# Mutating a nanobody against a NUDIX domain-containing protein

The starting design is a nanobody that lays its three binding loops, the CDRs, across a surface formed mostly by strands of a NUDIX domain-containing protein from *Streptococcus gallinaceus*. All structures and binding outcomes here are computational estimates, and none has been measured.

Target sequence: MRATVIILDESERYAIAIGRMKNGRSYLVWPGGRIEEGETPEQAAVREIQEELAISLEMSSLEQLEATAEGMTFLAATKLQRQPLEIGGEERERMTEYNAYQPYWQELAHLDQVSIFPLISLERIKKK

Starting nanobody: EVQLVESGGGLVQAGGSLRLSCVASGIDFDLIFAAWYRQPPGNERDWVATILNRYKNYADSVKGRFTVSRDNAKNTLYLQMNSLEPEDTATYYCWDFSSAIWGQGTLVTVSS

Co-folded model of the target and the binder:
């Protein structure tokens, strides 16, 4: 089970995504991670965002967008200024030449041109 | 609006070198996550190289011969191509992950 958070910029035209380069493969994921034993999806969401992005979200700021058998996707009510993104200290310490992890701002207008996991449509993001 | 423009293509003999450039305009940040692809005549577009911040990865067919790099001050992505072979003949495209757009391409022809 995975907790995922869509975090928008102030214009709502961009969202934080994460580029990965691991074992010769490049792929894209939304910020988030595994829900650990004894954690609610909201608790996992806040923890993962702090670990990955060094961003402190309030659980009360999370709005559920989608629930599936594989996890829960939230929209953060908190919007950020679109500035260069940092990697959280825990993830920075795990990065190697063969396991890279980089947050970046993804333009939402062209979301159908990329595959970012877990998949979520622009329509669902914008209807909130 | 983001635009990508490739240049530096041309005709070169096997064993030669070329450096391709991809200049980005209309971006708010560096080309932090970008790639080169190529489309040989009559074939599908194939991945060549990816740059993610300082990390780089290459297709097996070009490792050791091609180098991707970035100049943030010029918003430019480069592909240095050495030891060119006739099989490297293709239209080369750059791709920016953030904006999810392609450039228009630059043709590289490697003659034997």
């Amino acid at each position: 089970m995975r907790a995922t958070v869509i975090i928008l910029d102030e214009s709502e035209r961009y969202a934080i995504a994460i580029g990965r380069m691991k074992n010769g493969r490049s792929y894209l994921v939304w910020p988030g991670g595994r829900i650990e034993e004894g954690e609610t999806p909201e608790q996992a969401a806040v923890r993962e965002i702090q670990e990955e992005l060094a961003i402190s979200l309030e659980m009360s700021s999370l709005e559920q967008l989608e629930a599936t058998a594989e996890g829960m996707t939230f929209l953060a009510a908190t919007k950020l200024q679109r500035q260069p993104l940092e990697i959280g200290g825990e993830e920075r310490e795990r990065m190697t030449e063969y396991n890279a992890y980089q947050p970046y701002w993804q333009e939402l207008a062209h979301l159908d041109q990329v595959s970012i996991f877990p998949l979520i449509s622009l329509e669902r993001i914008k209807k909130k | 609006e983001v635009q990508l423009v490739e240049s530096g293509g041309g005709l070169v003999q096997a064993g030669g070198s070329l450096r391709l450039s991809c200049v980005a305009s209309g971006i708010d940040f560096d080309l932090i996550f970008a790639a080169w692809y190529r489309q040989p005549p009559g074939n599908e577009r194939d991945w060549v190289a990816t740059i993610l911040n300082r990390y780089k990865n290459y297709a097996d067919s070009v490792k050791g011969r091609f180098t991707v790099s970035r100049d943030n001050a010029k918003n430019t992505l480069y592909l240095q191509m050495n030891s060119l072979e006739p099989e490297d003949t293709a239209t080369y495209y750059c791709w920016d992950f953030s904006s999810a757009i392609w450039g228009q391409g630059t043709l590289v022809t490697v003659s034997s």

Residues are numbered sequentially along each chain, without an antibody numbering scheme. In CDR1, Asp28 forms a salt bridge with target Arg82, and Phe33 rests on target Gly19, Leu28 and Tyr104. In CDR2, Leu52 lies along target Gly19 to Met21, Asn53 hydrogen-bonds to target Gln102, and Tyr55 leans on target Met95, Glu97 and Ala100. CDR3 runs beside target Tyr104 to Glu107 and reaches the helix carrying target His110.

Every mutation is in the binder. Each variant is built on and compared with the current lead, the best design so far, and only improvements are carried forward.

## Ser98Ala

The binder bearing Ser98Ala is predicted to hold the target better than the starting design does. In CDR3, serine's hydroxyl bonds to the backbone of target Trp105. Alanine gives that up but still sits against target Tyr104 and keeps the main-chain hydrogen bonds to target Gln106 and Glu107. Burying a hydroxyl means stripping away its water, so a methyl group may be the cheaper fit. This variant becomes the current lead.

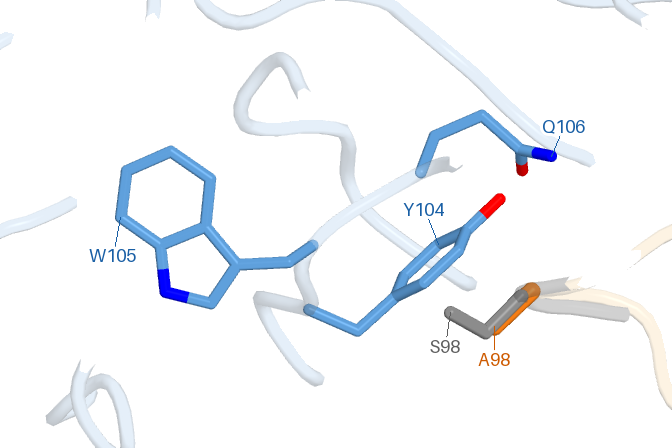
Ser98Ala beside target Tyr104, Trp105 and Gln106, with the old side chain gray, the new one orange and target residues blue. These views use one predicted model apiece and draw its polar contacts as dashes; a bond that most other predictions lack is treated as absent in the text.

## Lys56Thr, Asn57Ser and Ala100Gly

Once Lys56Thr, Asn57Ser and Ala100Gly are introduced, the modelled interaction strengthens. In CDR2, Thr56 grazes target Met21 as lysine did, and now Glu97 too. Ser57 loses asparagine's packing and its hydrogen bond to the backbone of target Gly24. In CDR3, Gly100 still brushes target Gln113 and Val114 but leaves His110.

Elsewhere, binder Tyr55, Phe97 and Ser99 gain packing on target Thr96, Ser26 and His110, respectively, while binder Phe29 loses target Gln83 and Pro84, and Phe33 loses target Tyr104. Smaller side chains may let the loops settle differently, though no single mutation can be credited. All three enter the current lead.

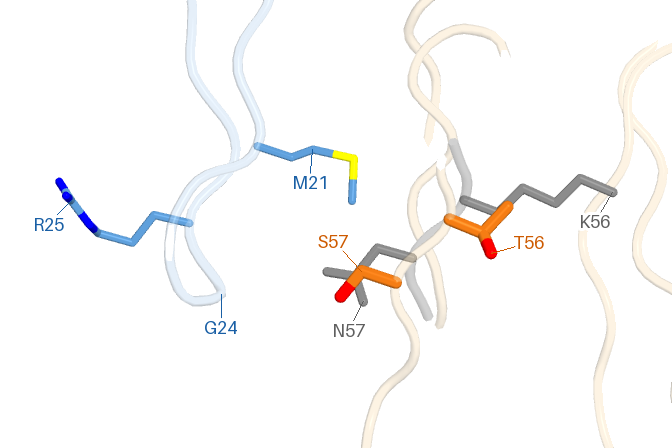
Asn57Ser and Lys56Thr with target Met21, Gly24 and Arg25.

## Gly100Val

If the binder acquires Gly100Val, the complex is expected to be much less stable. Valine presses on target His110, Gln113 and Val114, where glycine makes only light contact. Binder Phe29 and Phe33 regain their earlier packing, but Phe97 and Ser99 lose their new partners, and Leu52 loses target Tyr101. Bulk against the helix seems to shift the whole binder, so added contact need not mean a better fit.

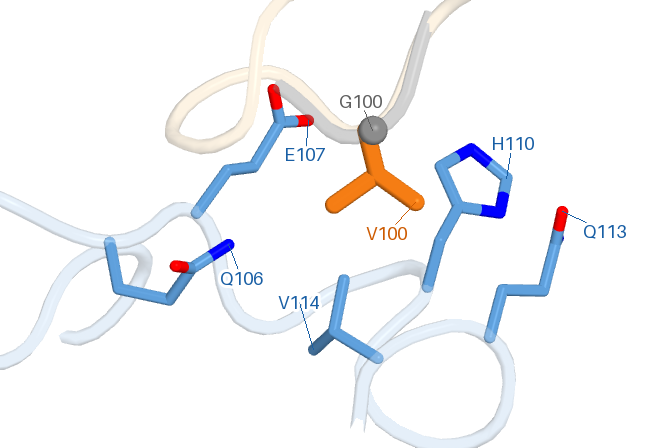
Gly100Val near target His110, Gln113 and Val114, with the old binder laid onto the new pose.

## Ala98Val

Consider Ala98Val, which is predicted to hurt binding badly. Like alanine, valine touches target Tyr104 and bonds through its backbone to target Gln106, so the contacts do not explain the drop. With alanine outperforming both serine and valine, this spot probably suits a side chain that is small as well as nonpolar.

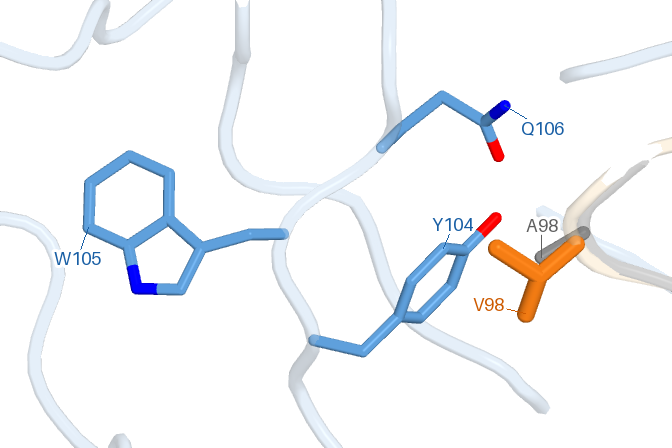
Ala98Val beside target Tyr104, Trp105 and Gln106.

## Phe29Ser, Ala34Met and Asn53Gly

Modelled together, Phe29Ser, Ala34Met and Asn53Gly appear to leave binding about the same. Ser29 drops a faint contact with target Trp105, position 34 stays clear of the target, and Gly53 loses the hydrogen bond to target Gln102. Binder Ile32 and Thr50 gain packing on target Tyr104 and Met21, while Leu52 loses target Ala100 and Asp28 nears the like-charged target Glu107. These shifts may cancel. The current lead stays.

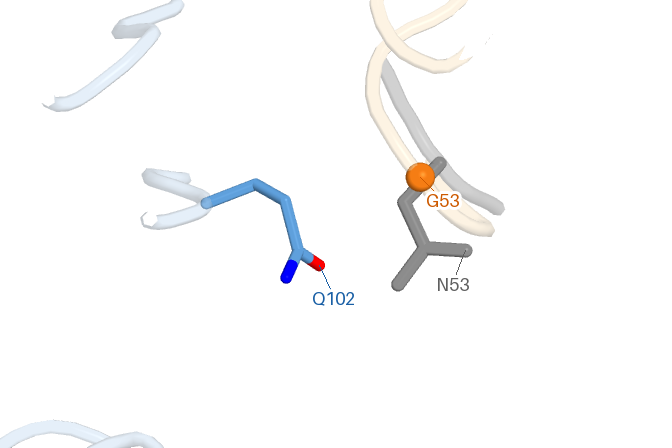
Asn53Gly beside target Gln102.

## Leu52Phe

With Leu52Phe in the sequence, predicted affinity is far lower, and no reliable binding arrangement emerges. Leucine fits between two stretches of the target, Gly19 to Met21 and Ala100 to Gln102. Phenylalanine is also hydrophobic, but its rigid ring may be too large for that space.

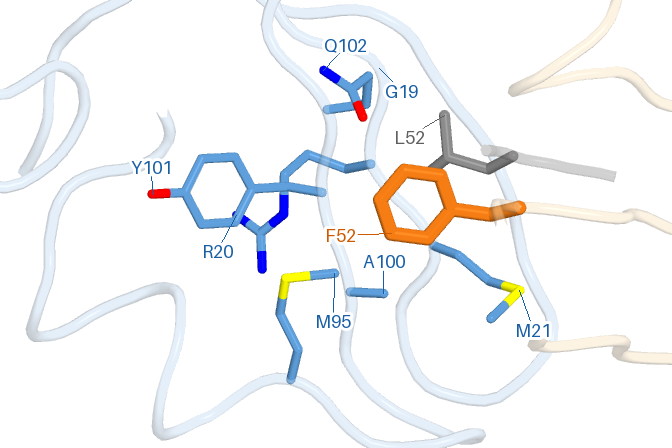
Leu52Phe among target Gly19 to Met21, Met95 and Ala100 to Gln102.

## Ala34Met

The binder bearing Ala34Met alone is predicted to bind about as well as the current lead. Neither side chain at this CDR1 position steadily touches the target, which probably explains the tolerance. Binder Tyr55 picks up target Glu97 without evident benefit, and the mutation is not kept.

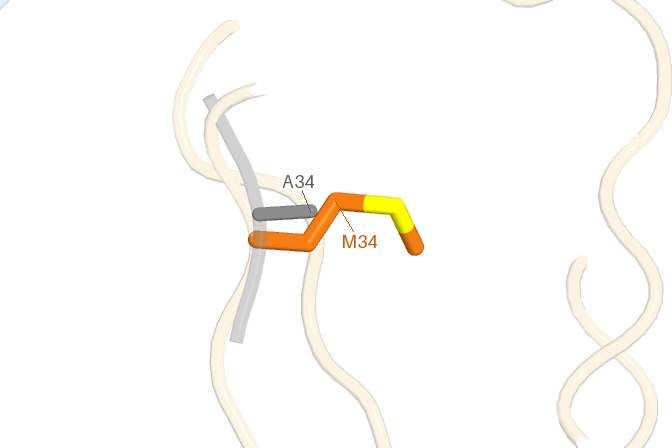
Ala34Met, with no target residue close enough to draw.

## Leu52Gln

Once Leu52Gln is introduced, the computed interaction weakens sharply, and the binder's placement becomes uncertain. Glutamine is near leucine in size but brings a polar amide to the patch around target Gly19 and Met21. Taken with the phenylalanine result, this suggests that both shape and nonpolar character matter here.

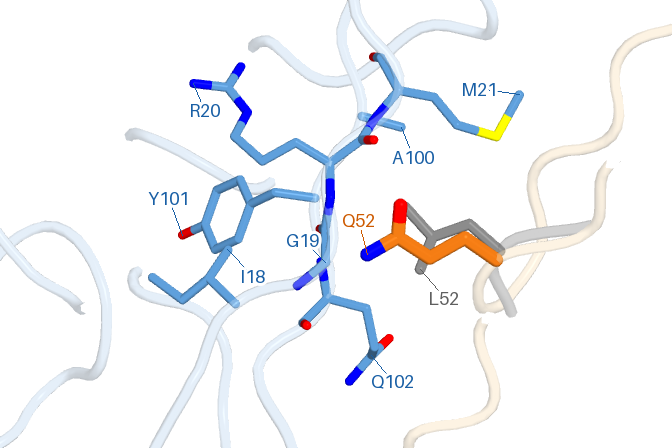
Leu52Gln near target Ile18 to Met21 and Ala100 to Gln102, with the variant laid onto the earlier design's pose.

## Asp28Ile, Thr50Ile and Ser57Val

With Asp28Ile, Thr50Ile and Ser57Val, the complex is expected to be far less stable, and it has no dependable geometry. Isoleucine cannot reproduce Asp28's salt bridge to target Arg82 or its hydrogen bond to target Tyr14. Binder Thr50 and Ser57 only skim target Met21, with Thr50 also near Ser26. The lost charge is a plausible cause, but so is crowding in CDR2.

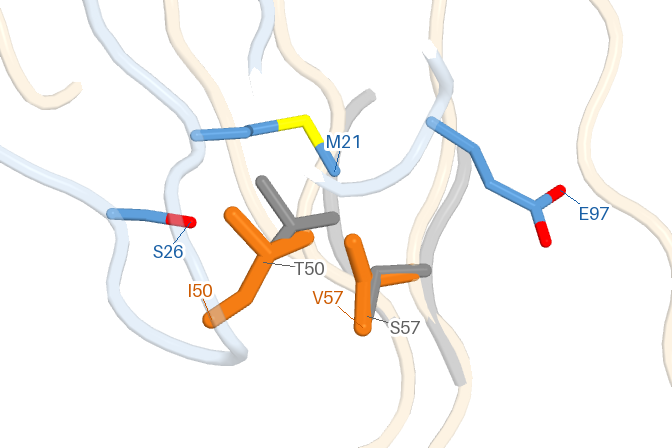
Thr50Ile and Ser57Val near target Met21, Ser26 and Glu97, with the variant laid onto the earlier design's pose.

## Asp28Glu, Thr50Gln and Phe97Val

Take Asp28Glu, Thr50Gln and Phe97Val, which together are predicted to damage binding severely. The model cannot place this binder with confidence. Glutamate keeps the charge that pairs with target Arg82 but extends its reach, glutamine adds length near target Met21, and valine removes the ring resting on target Ser26. Keeping the charge does not save this combination, though any of the three could be responsible.

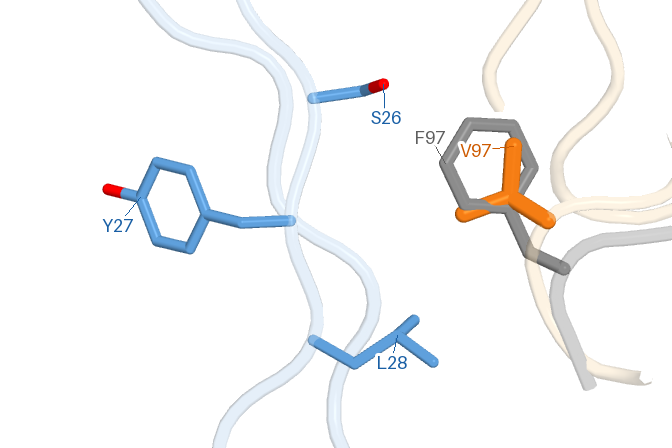
Phe97Val near target Ser26, Tyr27 and Leu28.

## Ala34Met, Asn53Gly and Ser99Arg

Ala34Met, Asn53Gly and Ser99Arg appear in the model to leave binding largely unaffected. Arg99 preserves serine's packing on target His110 and its backbone hydrogen bond to target Gln113, a bond that needs no particular side chain. Met34 stays out of contact, and Gly53 again gives up the bond to target Gln102, suggesting that it is dispensable. Binder Phe29 and Ile32 gain target Tyr104, while Leu52 loses target Ala100 and Asp28 approaches target Glu107. The current lead is unchanged.

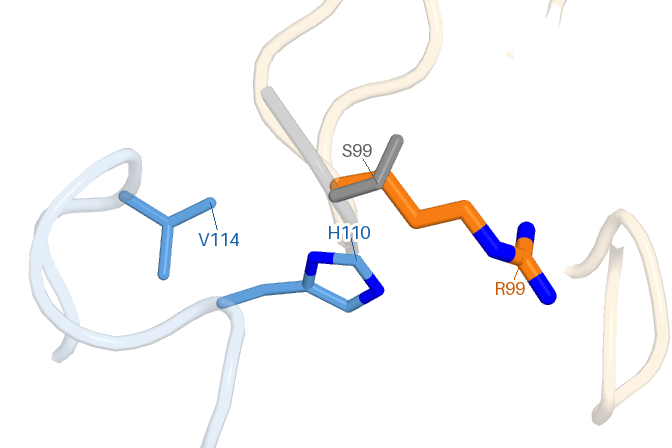
Ser99Arg with target His110 and Val114.

## Phe33Leu, Asn53Thr and Tyr55Thr

When Phe33Leu, Asn53Thr and Tyr55Thr are all present, predicted affinity falls steeply, leaving no trustworthy pose. In the current lead, Phe33 covers target Gly19 and Ser26 to Leu28, Asn53 bonds to target Gln102, and Tyr55 covers target Met95, Thr96 and Ala100. Losing two broad aromatic surfaces is a likely cause, although the effects cannot be separated.

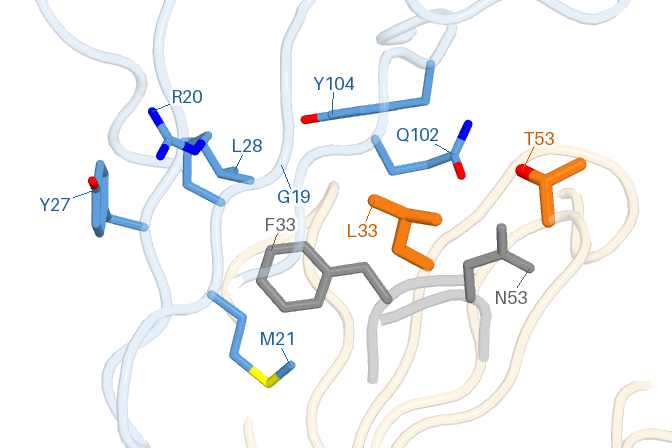
Phe33Leu and Asn53Thr near target Gly19 to Met21, Tyr27, Leu28, Gln102 and Tyr104.

## Phe29Val, Asn53Leu and Ile101His

The binder bearing Phe29Val, Asn53Leu and Ile101His is predicted to bind much worse than the current lead. Val29 loses touch with target Trp105, Leu53 trades the hydrogen bond to target Gln102 for a glancing contact, and His101 grazes target His110 as well as Gln113. Binder Ile32 also slips off target Gln102, and Ser99 loses its bond to target Gln113. Since variants with Ser29 or Gly53 are tolerated, these knock-on losses may matter more than the direct ones.

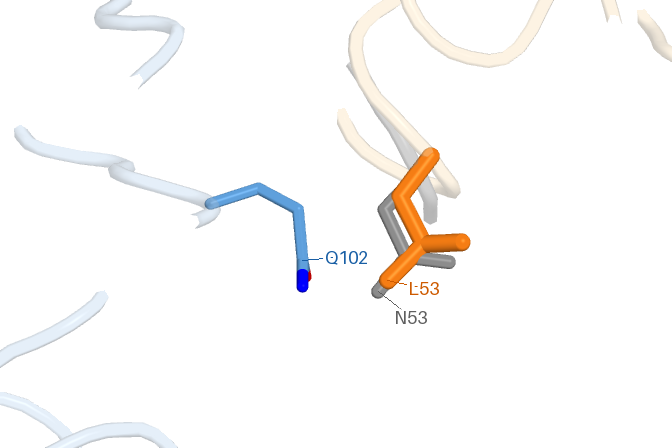
Asn53Leu beside target Gln102.

## Asp30Pro

Once Asp30Pro is introduced, the modelled interaction persists much as before. Neither residue makes lasting contact with the target, and CDR1 apparently accommodates proline's constrained backbone here. Binder Tyr55 gains target Glu97, but the variant is not adopted.

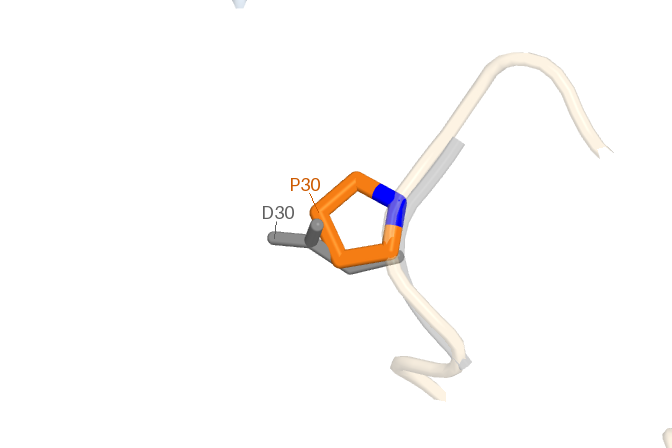
Asp30Pro, with no target residue near enough to show.

## Tyr55Glu

If the binder acquires Tyr55Glu, the complex is expected to be much less stable, with its structure in doubt. This CDR2 mutation takes away the ring lying on target Met95, Thr96 and Ala100 and puts a negative charge near target Glu97. Lost packing and charge repulsion could both contribute.

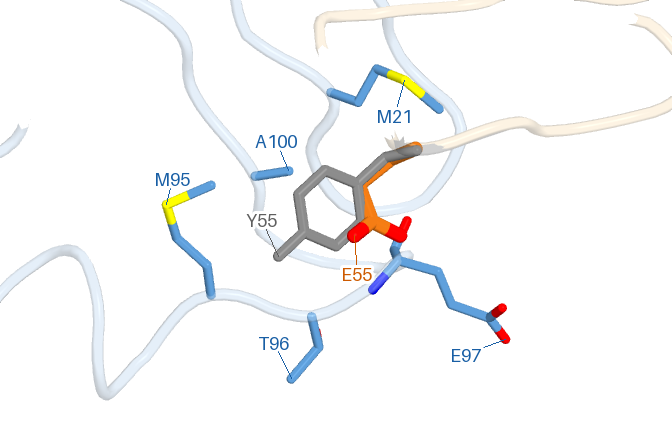
Tyr55Glu near target Met21, Met95 to Glu97 and Ala100, with the variant laid onto the earlier design's pose.

## Ile101Leu

Consider Ile101Leu, which makes little predicted difference to binding. Both isomers just brush target Gln113, so their branching probably counts for little at this edge of CDR3. Binder Tyr55 again picks up target Glu97, and the current lead stays.

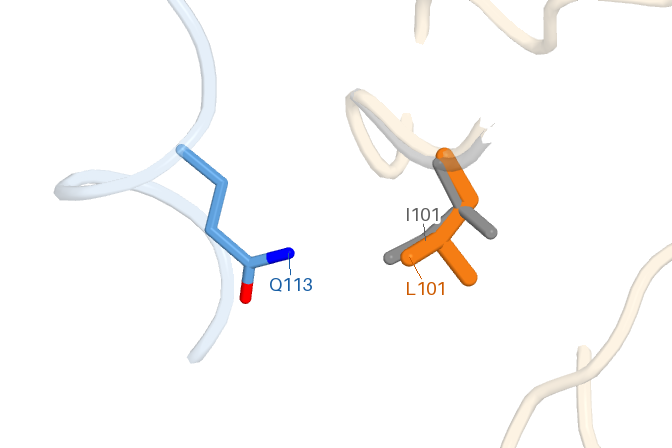
Ile101Leu beside target Gln113.

## Thr50Ile, Asn53Asp and Gly100Leu

Modelled as a set, Thr50Ile, Asn53Asp and Gly100Leu appear to impair binding greatly, and no convincing complex forms. Isoleucine adds bulk near target Met21 and Ser26, aspartate charges the partner of target Gln102, and leucine enlarges the position facing target Gln113 and Val114. That last change echoes Gly100Val, but it is not isolated here.

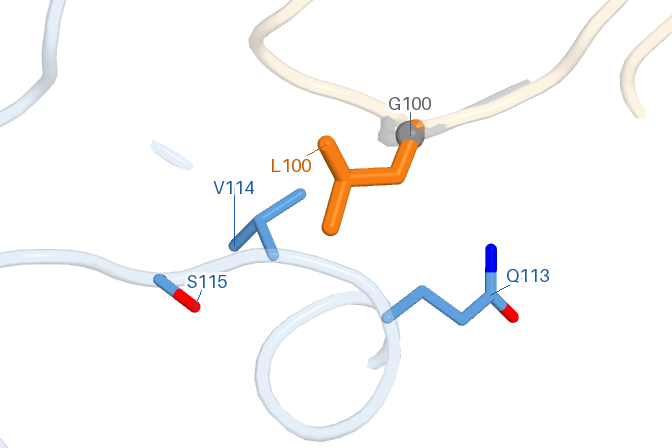
Gly100Leu near target Gln113, Val114 and Ser115, with the variant laid onto the earlier design's pose.

## Phe33Ile, Tyr55Ala and Gly100Gln

With Phe33Ile, Tyr55Ala and Gly100Gln in the sequence, computed affinity is far lower, and the pose is unresolved. The rings facing target Leu28 and Met95 both disappear, and a long side chain replaces glycine beside the target helix. Each change resembles one in an earlier unfavorable variant, so the blame cannot be assigned.

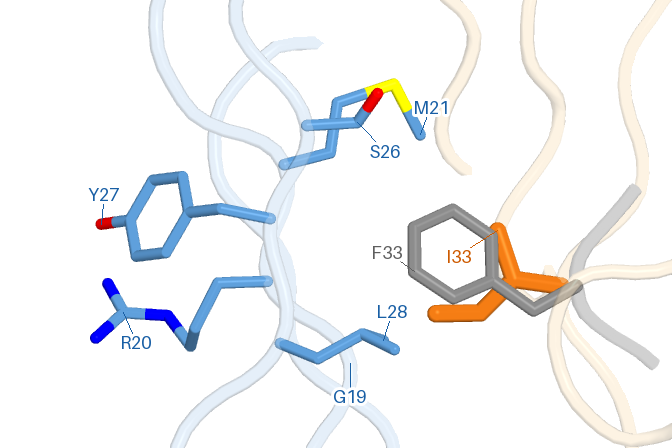
Phe33Ile near target Gly19 to Met21 and Ser26 to Leu28.

## Ile32Ala

The binder bearing Ile32Ala is predicted to hold the target far more weakly than the current lead. Isoleucine lies against target Gln102, which alanine no longer steadily reaches, and binder Asp28 loses its hydrogen bond to target Tyr14. Ile32 may therefore brace CDR1 as well as supply contact.

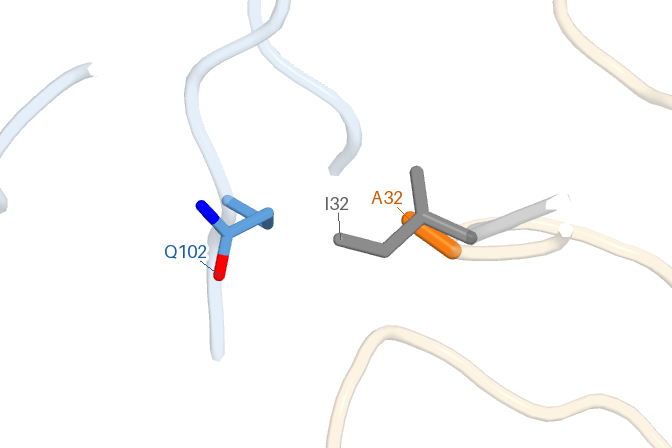
Ile32Ala beside target Gln102.

## What this target wants from a binder

The best design carries Lys56Thr, Asn57Ser, Ser98Ala and Ala100Gly. It is predicted to bind far better than the starting design, with a confidently modelled interface.

Final nanobody: EVQLVESGGGLVQAGGSLRLSCVASGIDFDLIFAAWYRQPPGNERDWVATILNRYTSYADSVKGRFTVSRDNAKNTLYLQMNSLEPEDTATYYCWDFASGIWGQGTLVTVSS

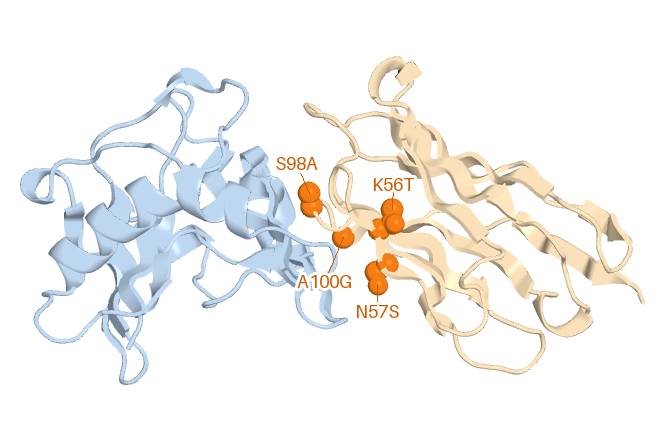
The whole final complex, with the target pale blue, the binder pale orange and side chains that differ from the start as orange spheres.

The predictions favor medium-sized aliphatic side chains at binder Leu52, between target Met21 and Gln102, and at Ile32, against target Gln102. They also favor the aromatic Tyr55 over the target's Met95 loop. Single mutations support each of these choices. Keeping Phe33 and Phe97 near target Ser26, and Asp28 opposite target Arg82 and Tyr14, looks prudent, though these are changed only in combinations.

In CDR3, the predictions favor small residues: alanine at 98 against target Tyr104, and glycine at 100 beside the helix. Main-chain hydrogen bonds from binder positions 98 and 99 to target Gln106 and Gln113 complete that side of the interface. The short Thr56 and Ser57 belong to the favored design, but their individual value is unknown.

Binder positions 29, 30, 34, 53, 99 and 101 each tolerate at least one replacement, with no predicted gain. The changes to avoid are bulk at 98 or 100, a ring or polar amide at 52, an acid at 55, and trimming 32 to alanine.